Mutations in an antibody Fv modelled against a Streptomyces methionine transporter protein

The target is the methionine ABC transporter ATP-binding protein from Streptomyces sp. WM6378, possibly a single domain of it: MLSPHSYVVHELLALLRSRERRAAQSPWDARARQARDDAAYTLCVLMGERTTAAAVESAERHLAHSRGVVLPNVALAPDRAV

The starting design is an antibody Fv with heavy and light variable domains: VH: EVQLVQSGPELKKPGASVKVSCKASGYTSSIKVMNWVRQAPGQGLEWMGWIRTSTGEPTYADDFKGRFVFSLDTSVSTAYLQISSLKAEDTAVYYCERAVVFDNWGQGTLVTVSS VL: DIQVTQSPSSLSASVGDRVTITCITSTDVSFLLNWYQQKPGKVPKLLISGAKFLLPGVPSRFSGSGSGTDFTLTISSLQPEDVATYYCLQLLGKPFTFGQGTKVEIK

Backbone model:
């Protein structure tokens, strides 16, 4: 199990990718576009990047670095690995 | 550990400016974003925006575009919030905090604006 | 903006009581909701990240649940040191928005 910080990064990246697919499938659906943009905004804030592409790249690097670190439990600190 | 220490309380008149500092120490290279949060007396918390520590580029929530300016001085690991043309409604405690999934808050800076 | 409605705005309970605080968001924020504790005169403290993940040092009597639009913070057995105002924060979209807070007191 990932740390809470890495878990949030992993799940948010997955959410963004899912919402990107939905927006692409329904290009006239304003709610689908807003849902994508919301996830992108949060990933940008979390990763400290201005663009979605940079935030995704940073998230991927973070997860690749941390994928061997599995710490199962609900008390795990987000910054324990920092 | 990351630690955030803010400048002391400020008493200002309407129309003046104030600059609040937030000095980071510890593993500061791990700080990618510095957020700013406001709390008026007796009120809830308001998220103001953030600044990217690598470039100094700020992003503001819509209600804070204008008189509020985020900046950095990387030589002293310090983030700044500057408020110009102070109004009585700017009276609040201002917090800096490291990204929303970390529990690293500055101690808060009370800015009081009164005649 | 995403509206976050926190309820109740205040509550008074006895030591040992189960306390439940809710946050309802105007749009689906998935799991992206944090819970904070702010004791009088203190800085906010992050208790729960991502709806349900307790931070280190947070007593196990605290728990979070929910996803989408309905979220709950539960204190299974209220203690005197739990007197505080509790805030939720949705962090899926711009701007991030706090609930208005729930003040918890011991009667």
């Amino acid at each position: 199990m990932l740390s809470p910080h890495s878990y949030v990064v992993h799940e948010l990246l997955a959410l963004l990718r899912s919402r990107e697919r939905r927006a692409a499938q329904s290009p006239w659906d304003a709610r689908a576009r807003q849902a994508r943009d919301d996830a992108a905004y949060t990933l940008c804030v979390l990763m400290g990047e201005r663009t979605t592409a940079a935030a995704v790249e940073s998230a991927e690097r973070h997860l690749a670095h941390s994928r061997g670190v599995v710490l199962p439990n609900v008390a795990l600190a987000p910054d324990r690995a920092v | 550990e990351v630690q955030l220490v803010q400048s002391g309380p400020e008493l200002k008149k309407p129309g003046a400016s104030v600059k609040v500092s937030c000095k980071a120490s510890g593993y500061t290279s791990s700080i990618k974003v510095m957020n700013w949060v406001r709390q008026a007396p007796g009120q809830g918390l308001e998220w103001m925006g953030w600044i990217r520590t690598s470039t100094g580029e700020p992003t503001y929530a819509d209600d804070f575009k204008g008189r509020f300016v985020f900046s950095l001085d990387t030589s002293v690991s310090t983030a700044y919030l500057q408020i110009s043309s102070l109004k009585a409604e700017d009276t609040a405690v201002y917090y800096c905090e490291r990204a929303v999934v970390f529990d690293n808050w500055g101690q808060g800076t009370l800015v009081t604006v009164s005649s | 903006d995403i509206q976050v409605t926190q309820s109740p705005s205040s509550l008074s309970a006895s030591v040992g009581d189960r306390v439940t605080i809710t946050c309802i968001t105007s749009t689906d924020v998935s799991f992206l909701l944090n819970w904070y504790q702010q004791k009088p005169g203190k800085v906010p403290k992050l208790l729960i990240s991502g709806a349900k993940f307790l931070l280190p040092g947070v007593p196990s009597r605290f728990s979070g649940s929910g996803s989408g639009t309905d979220f709950t913070l539960t204190i299974s057995s209220l203690q005197p040191e739990d007197v505080a105002t509790y805030y939720c924060l949705q962090l899926l979209g711009k701007p991030f928005t706090f609930g208005q807070g729930t003040k918890v007191e011991i009667k």

The site is largely helical. One stretch of the target contributes Pro4, His5, Tyr7, Val8, Val9, Glu11, Leu12, Leu15 and Arg19. Another contributes Asp38, Ala39, Tyr41, Thr42 and Cys44 through Met47, and leads into a loop of Gly48, Glu49 and Arg50. Residues are numbered sequentially along each chain rather than by an antibody scheme. Binder residues are labelled heavy or light, and all others belong to the target. Every complex described here is a computed model, and every binding outcome is a prediction rather than a measurement.

Round 1 changes heavy valine 101 to leucine and light phenylalanine 53 to isoleucine. Heavy Val101, in CDR-H3, lies against His5, Val8 and Leu46, while light Phe53, in CDR-L2, rests on Pro4 and Tyr7. Predicted binding is improved over the starting design, and both mutations are carried forward. Heavy Leu101 contacts Val8 and Leu46, and light Ile53 keeps the partners of the ring it replaces. The longer leucine may fit its nonpolar patch more closely, but neither mutation is tested alone, so the gain belongs to the pair.

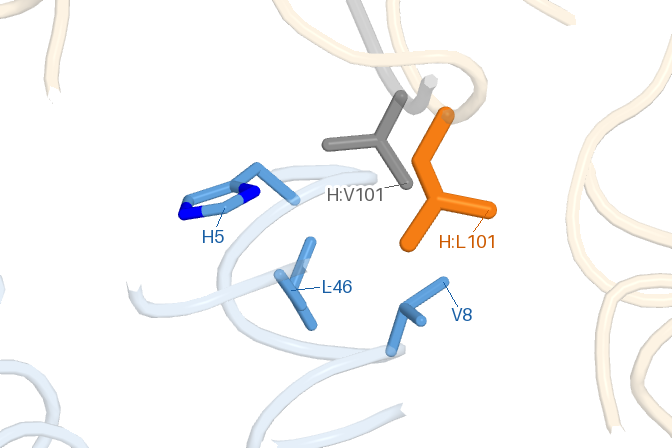
Heavy valine 101 to leucine, with the old side chain in gray, the new one in orange, and target His5, Val8 and Leu46 in blue. Each close-up shows one of several predicted models, with close polar atoms joined by dashes; the discussion ignores those that don't recur across predictions.

Round 2 combines light aspartate 28 to proline with light leucine 92 to isoleucine. Light Asp28, in CDR-L1, only grazes Arg19. Light Leu92, in CDR-L3, sits against Asp38 and Ala39 and hydrogen bonds to Thr42 through its backbone. The modelled interaction gets weaker than in the best design so far, and the pair is dropped. Light Ile92 preserves the leucine's contacts, light Pro28 makes no lasting contact, and heavy Arg52 loses a hydrogen bond to the Gly48 backbone. Removing a negative charge near Arg19 or stiffening the loop with proline could be responsible, though the isoleucine cannot be excluded.

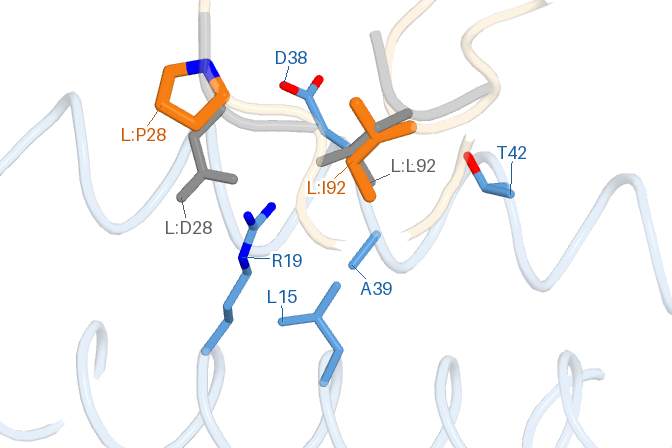
Light leucine 92 to isoleucine and light aspartate 28 to proline, with the old binder overlaid on the new pose and target Leu15, Arg19, Asp38, Ala39 and Thr42 drawn.

In round 3, the mutation is heavy phenylalanine 102 to tyrosine, at a CDR-H3 position whose ring lies against His5. The change is expected to enhance affinity and joins the best design so far. Heavy Tyr102 keeps the packing and adds a hydrogen bond to His5. Elsewhere, heavy Arg52 trades a salt bridge with Glu49 for a hydrogen bond to its backbone and comes to rest on Arg50, which heavy Glu57 no longer packs against. A hydroxyl is a reasonable partner for histidine, but with these accompanying shifts the source of the gain is uncertain.

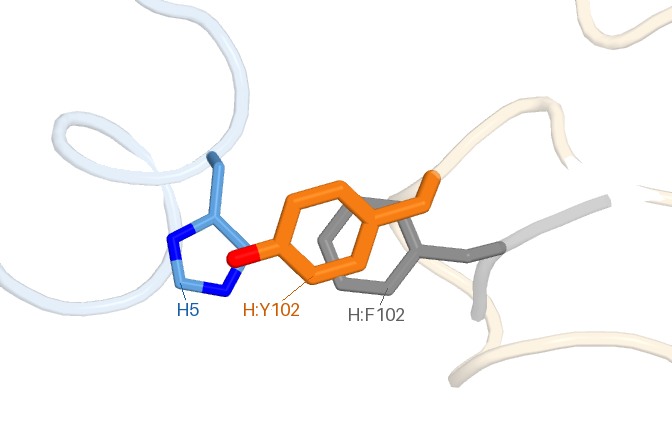
Heavy phenylalanine 102 to tyrosine, shown with target His5.

Round 4 takes the same position from heavy tyrosine 102 to leucine, replacing the side chain that both contacts and hydrogen bonds to His5. Predicted binding is essentially unchanged, so tyrosine stays. Heavy Leu102 touches His5 without a hydrogen bond, while heavy Val100 gains contact with Leu46 and heavy Arg52 regains its salt bridge with Glu49. These gains may offset the lost bond. Evidently neither the ring nor the hydroxyl is indispensable here.

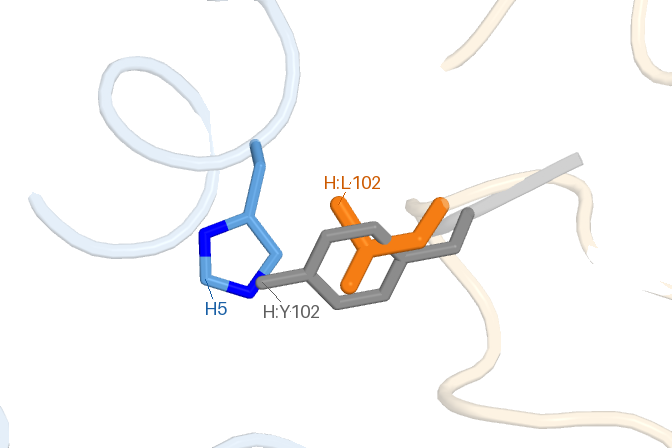
Heavy tyrosine 102 to leucine, shown with target His5.

Round 5 pairs heavy arginine 52 to phenylalanine with light lysine 94 to arginine. Heavy Arg52, in CDR-H2, lies along Gly48, Glu49 and Arg50 and hydrogen bonds to the Glu49 backbone. Light Lys94, in CDR-L3, leans on Tyr41. The modelled interface comes out about the same, and neither mutation is kept. Heavy Phe52 covers the same loop without the hydrogen bond, and light Arg94 stays on Tyr41 while forming a salt bridge with Asp38. A loss at one position may balance a gain at the other, or both may be neutral.

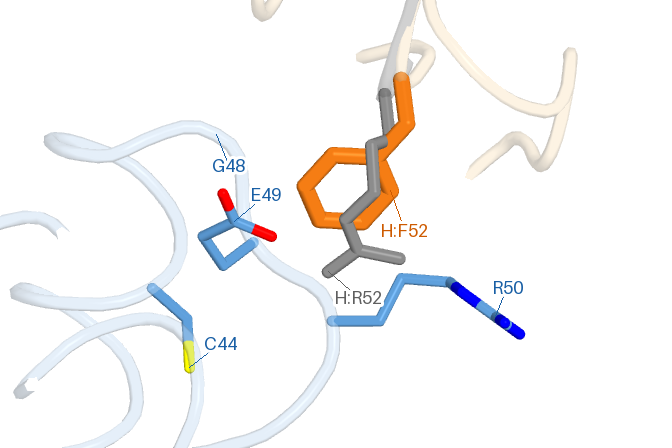
Heavy arginine 52 to phenylalanine, with target Cys44, Gly48, Glu49 and Arg50.

Round 6 changes light serine 49 to histidine. This framework serine makes only glancing contact with Pro4 and Val8. The mutation is computed to be unfavorable and is set aside. Light His49 does pack against Val8, but heavy Trp50 loses its hydrogen bond to Tyr41 as it gains contact with Gly48. A bulkier polar group at this spot may nudge the target out of its preferred position, costing more than the added contact returns.

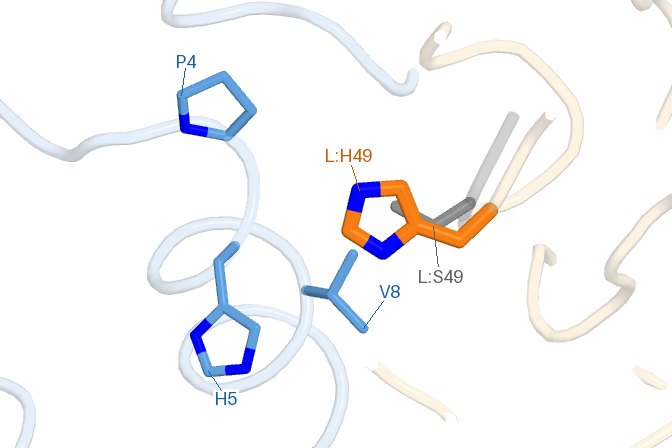
Light serine 49 to histidine, with target Pro4, His5 and Val8.

Round 7 tests light phenylalanine 96 to glycine in CDR-L3, where the ring sits against Tyr41 and Val45. Predicted binding is greatly reduced, and the phenylalanine is retained. Light Gly96 has no stable contact with the target, and heavy Arg52 also stops packing on Gly48. Removing the side chain probably leaves a gap against a hydrophobic face of the helix, and glycine may loosen the loop as well.

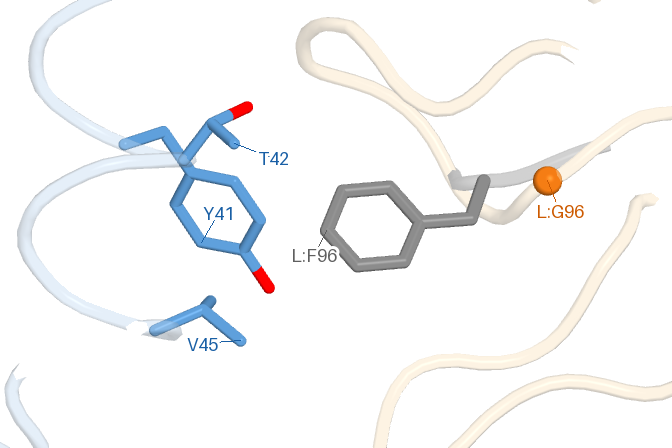
Light phenylalanine 96 to glycine, with target Tyr41, Thr42 and Val45.

Light serine 30 to arginine is the mutation in round 8. The serine, in CDR-L1, touches Leu15. The modelled interface deteriorates sharply, and the change is discarded. Light Arg30 still touches Leu15, so the contacts do not explain the drop. One possibility is that a long, positively charged side chain is poorly accommodated beside a leucine and near the like charge of Arg19.

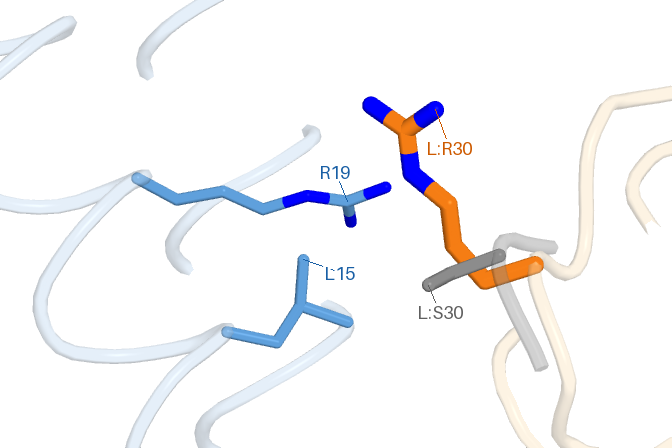
Light serine 30 to arginine, with target Leu15 and Arg19.

Round 9 introduces heavy threonine 59 to glycine together with light leucine 91 to serine. Heavy Thr59, in CDR-H2, just brushes Tyr41, and light Leu91, in CDR-L3, hydrogen bonds to Thr42 through its backbone. The combination is expected to reduce affinity and is not adopted. Light Ser91 keeps the backbone bond, while heavy Gly59 makes no persistent contact. Both mutations remove side-chain bulk and may leave the interface less well supported, but their effects cannot be separated.

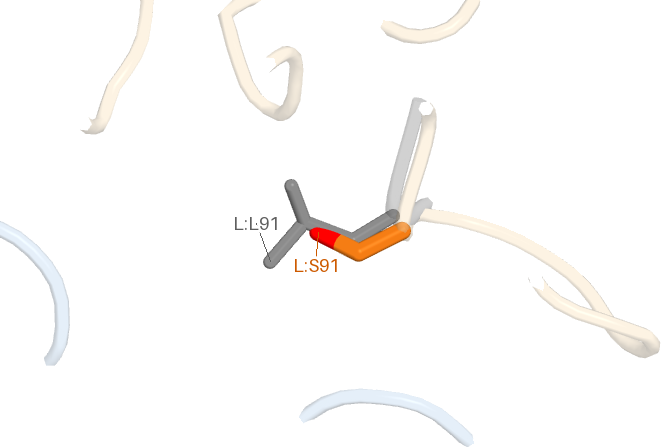
Light leucine 91 to serine, with no target residue near enough to be drawn.

Round 10 changes light phenylalanine 96 to leucine, again replacing the ring that meets Tyr41 and Val45. The modelled interaction weakens, and the best design so far stands. Light Leu96 fails to hold either contact, and heavy Arg52 loses its packing on Arg50. The penalty is smaller than with glycine, which suggests that some hydrophobic bulk helps but that the reach and flat face of the ring are needed to meet the helix.

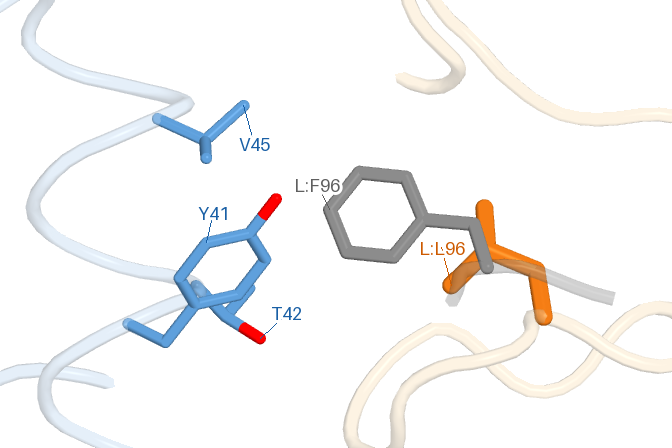
Light phenylalanine 96 to leucine, with target Tyr41, Thr42 and Val45.

In round 11, light valine 29 to isoleucine alters a CDR-L1 residue that has no regular contact with the target. Predicted binding stays about level, and valine remains. Light Ile29 does not engage the target either, as might be expected of a conservative change just outside the contact surface.

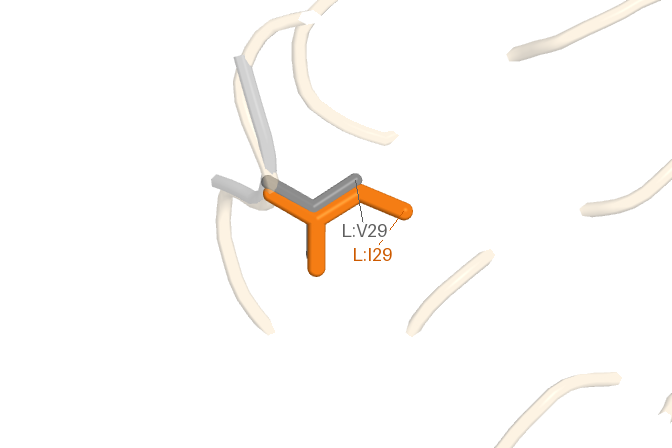
Light valine 29 to isoleucine, with no target residue within drawing range.

Round 12 changes light phenylalanine 31 to alanine. This CDR-L1 ring spreads across Val8, Glu11, Leu12 and Leu15. The result is computed to be unfavorable, so the ring stays. Light Ala31 only skims Tyr7, and heavy Trp50 loses its hydrogen bond to Tyr41. Light Leu32 gains contact with Leu12 and the backbone of light Asp28 hydrogen bonds to Arg19, but these apparently cannot make up for uncovering a largely nonpolar stretch of helix.

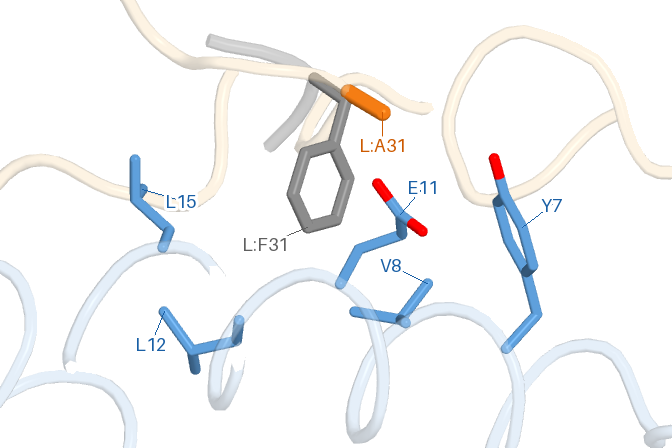
Light phenylalanine 31 to alanine, with target Tyr7, Val8, Glu11, Leu12 and Leu15.

Round 13 tests light serine 49 to lysine, at the framework position that lightly touches Pro4 and Val8. Predicted binding is reduced, and the mutation is left behind. Light Lys49 reaches Pro4 but gains no salt bridge. Taken with the histidine result, this suggests that larger polar side chains fit poorly against these nonpolar residues, even when they add contact.

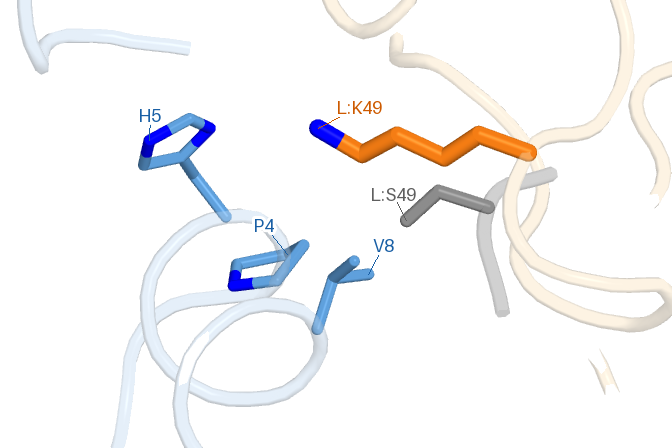
Light serine 49 to lysine, with target Pro4, His5 and Val8.

Round 14 changes light leucine 91 to phenylalanine, where the leucine engages the target through its backbone hydrogen bond to Thr42. The modelled interface improves, and this variant becomes the best design so far. Light Phe91 retains that bond and now packs against Val8 and Thr42, while light Gly93 gains a backbone-to-backbone hydrogen bond with Asp38. The ring likely fills space between the two helical stretches that leucine leaves open, and may help seat CDR-L3.

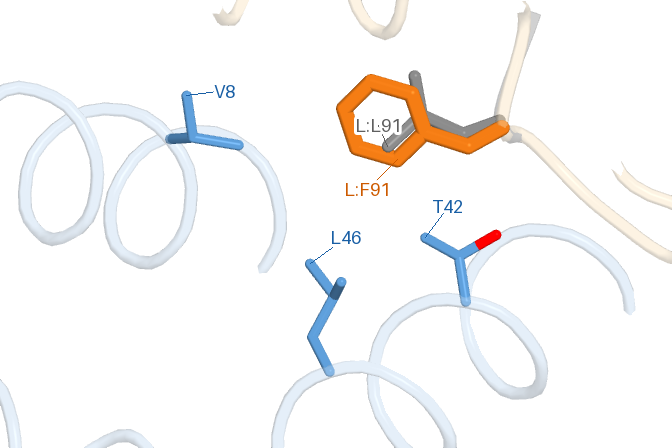
Light leucine 91 to phenylalanine, with target Val8, Thr42 and Leu46.

Round 15 makes the CDR-H1 mutations heavy serine 29 to lysine and heavy valine 33 to isoleucine. Heavy Ser29 has no sustained target contact, and heavy Val33 is in marginal contact with Val45 and Gly48. There is no appreciable change in predicted binding, and the pair is not carried forward. Heavy Lys29 remains out of contact, while heavy Ile33 settles against Gly48. That added contact may be too modest to matter.

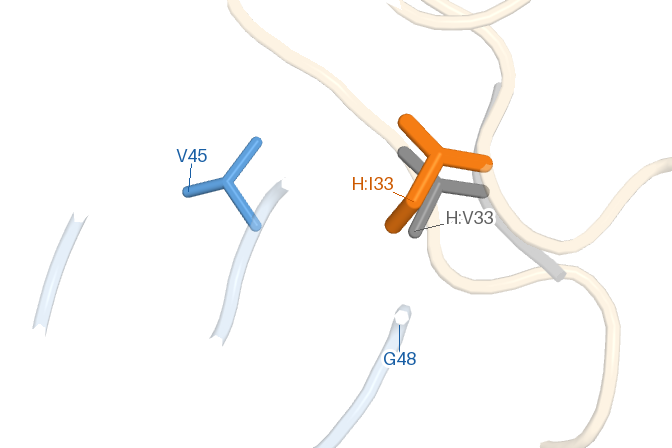
Heavy valine 33 to isoleucine, with target Val45 and Gly48.

Round 16 changes light serine 30 to glycine, removing the side chain next to Leu15. This is expected to reduce affinity, and serine is kept. Light Gly30 loses the contact, and the neighboring light Phe31 no longer packs on Leu12. Since arginine also fares poorly, the position seems to suit a small side chain that touches Leu15 and helps hold the adjacent ring in place.

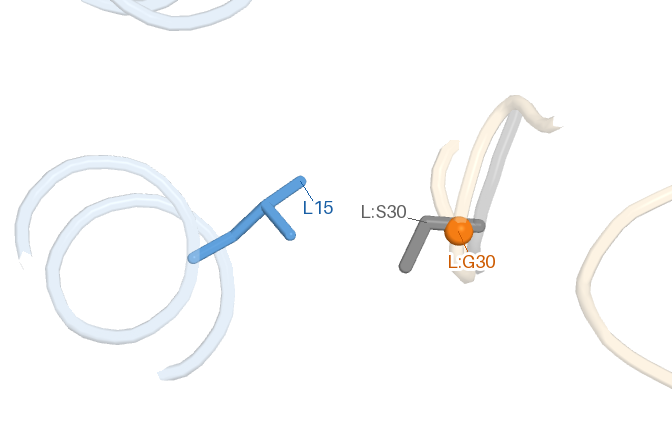
Light serine 30 to glycine, shown with target Leu15.

The best design overall is that of round 14, which carries heavy Leu101, heavy Tyr102, light Ile53 and light Phe91. Its predicted binding is greatly improved over the start, and its interface is modelled with confidence. In this final model heavy Leu101 also touches His5, and heavy Tyr102 packs on His5 without the hydrogen bond seen earlier.

Its sequences are: VH: EVQLVQSGPELKKPGASVKVSCKASGYTSSIKVMNWVRQAPGQGLEWMGWIRTSTGEPTYADDFKGRFVFSLDTSVSTAYLQISSLKAEDTAVYYCERAVLYDNWGQGTLVTVSS VL: DIQVTQSPSSLSASVGDRVTITCITSTDVSFLLNWYQQKPGKVPKLLISGAKILLPGVPSRFSGSGSGTDFTLTISSLQPEDVATYYCLQFLGKPFTFGQGTKVEIK

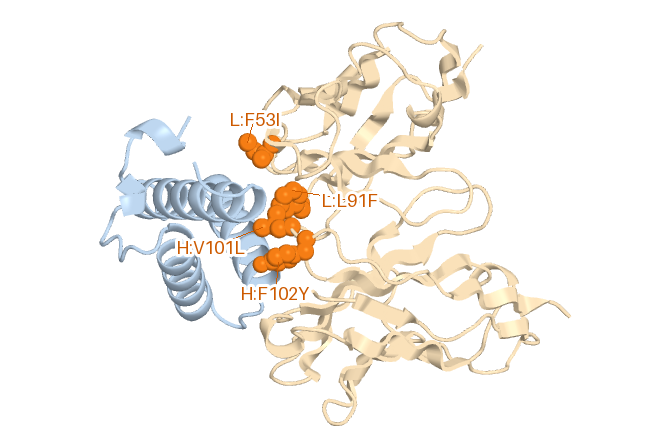
The final complex, with the target in pale blue, the binder in pale orange and the side chains that differ from the start as orange spheres.

For this target, the predictions favor close hydrophobic coverage of both helical stretches. The clearest preferences are for aromatic rings at light 31 over Val8, Glu11 and Leu12, at light 91 between Val8 and Thr42, and at light 96 against Tyr41 and Val45. Leucine at heavy 101 and isoleucine at light 53 are favored as a pair, and tyrosine or leucine serves at heavy 102 beside His5. Polar contacts complete the modelled interface: the CDR-L3 backbone bonds to Asp38 and Thr42, heavy Trp50 to Tyr41, heavy Arg52 to the backbone of Gly48 and Glu49, and heavy Glu57 to Arg50, although the arginine can be exchanged for phenylalanine when light 94 is also arginine. Serine is preferred over the alternatives tried at light 30 and 49. The predictions argue against shrinking the rings at light 31 and 96, placing arginine or glycine at light 30, and putting larger polar side chains at light 49.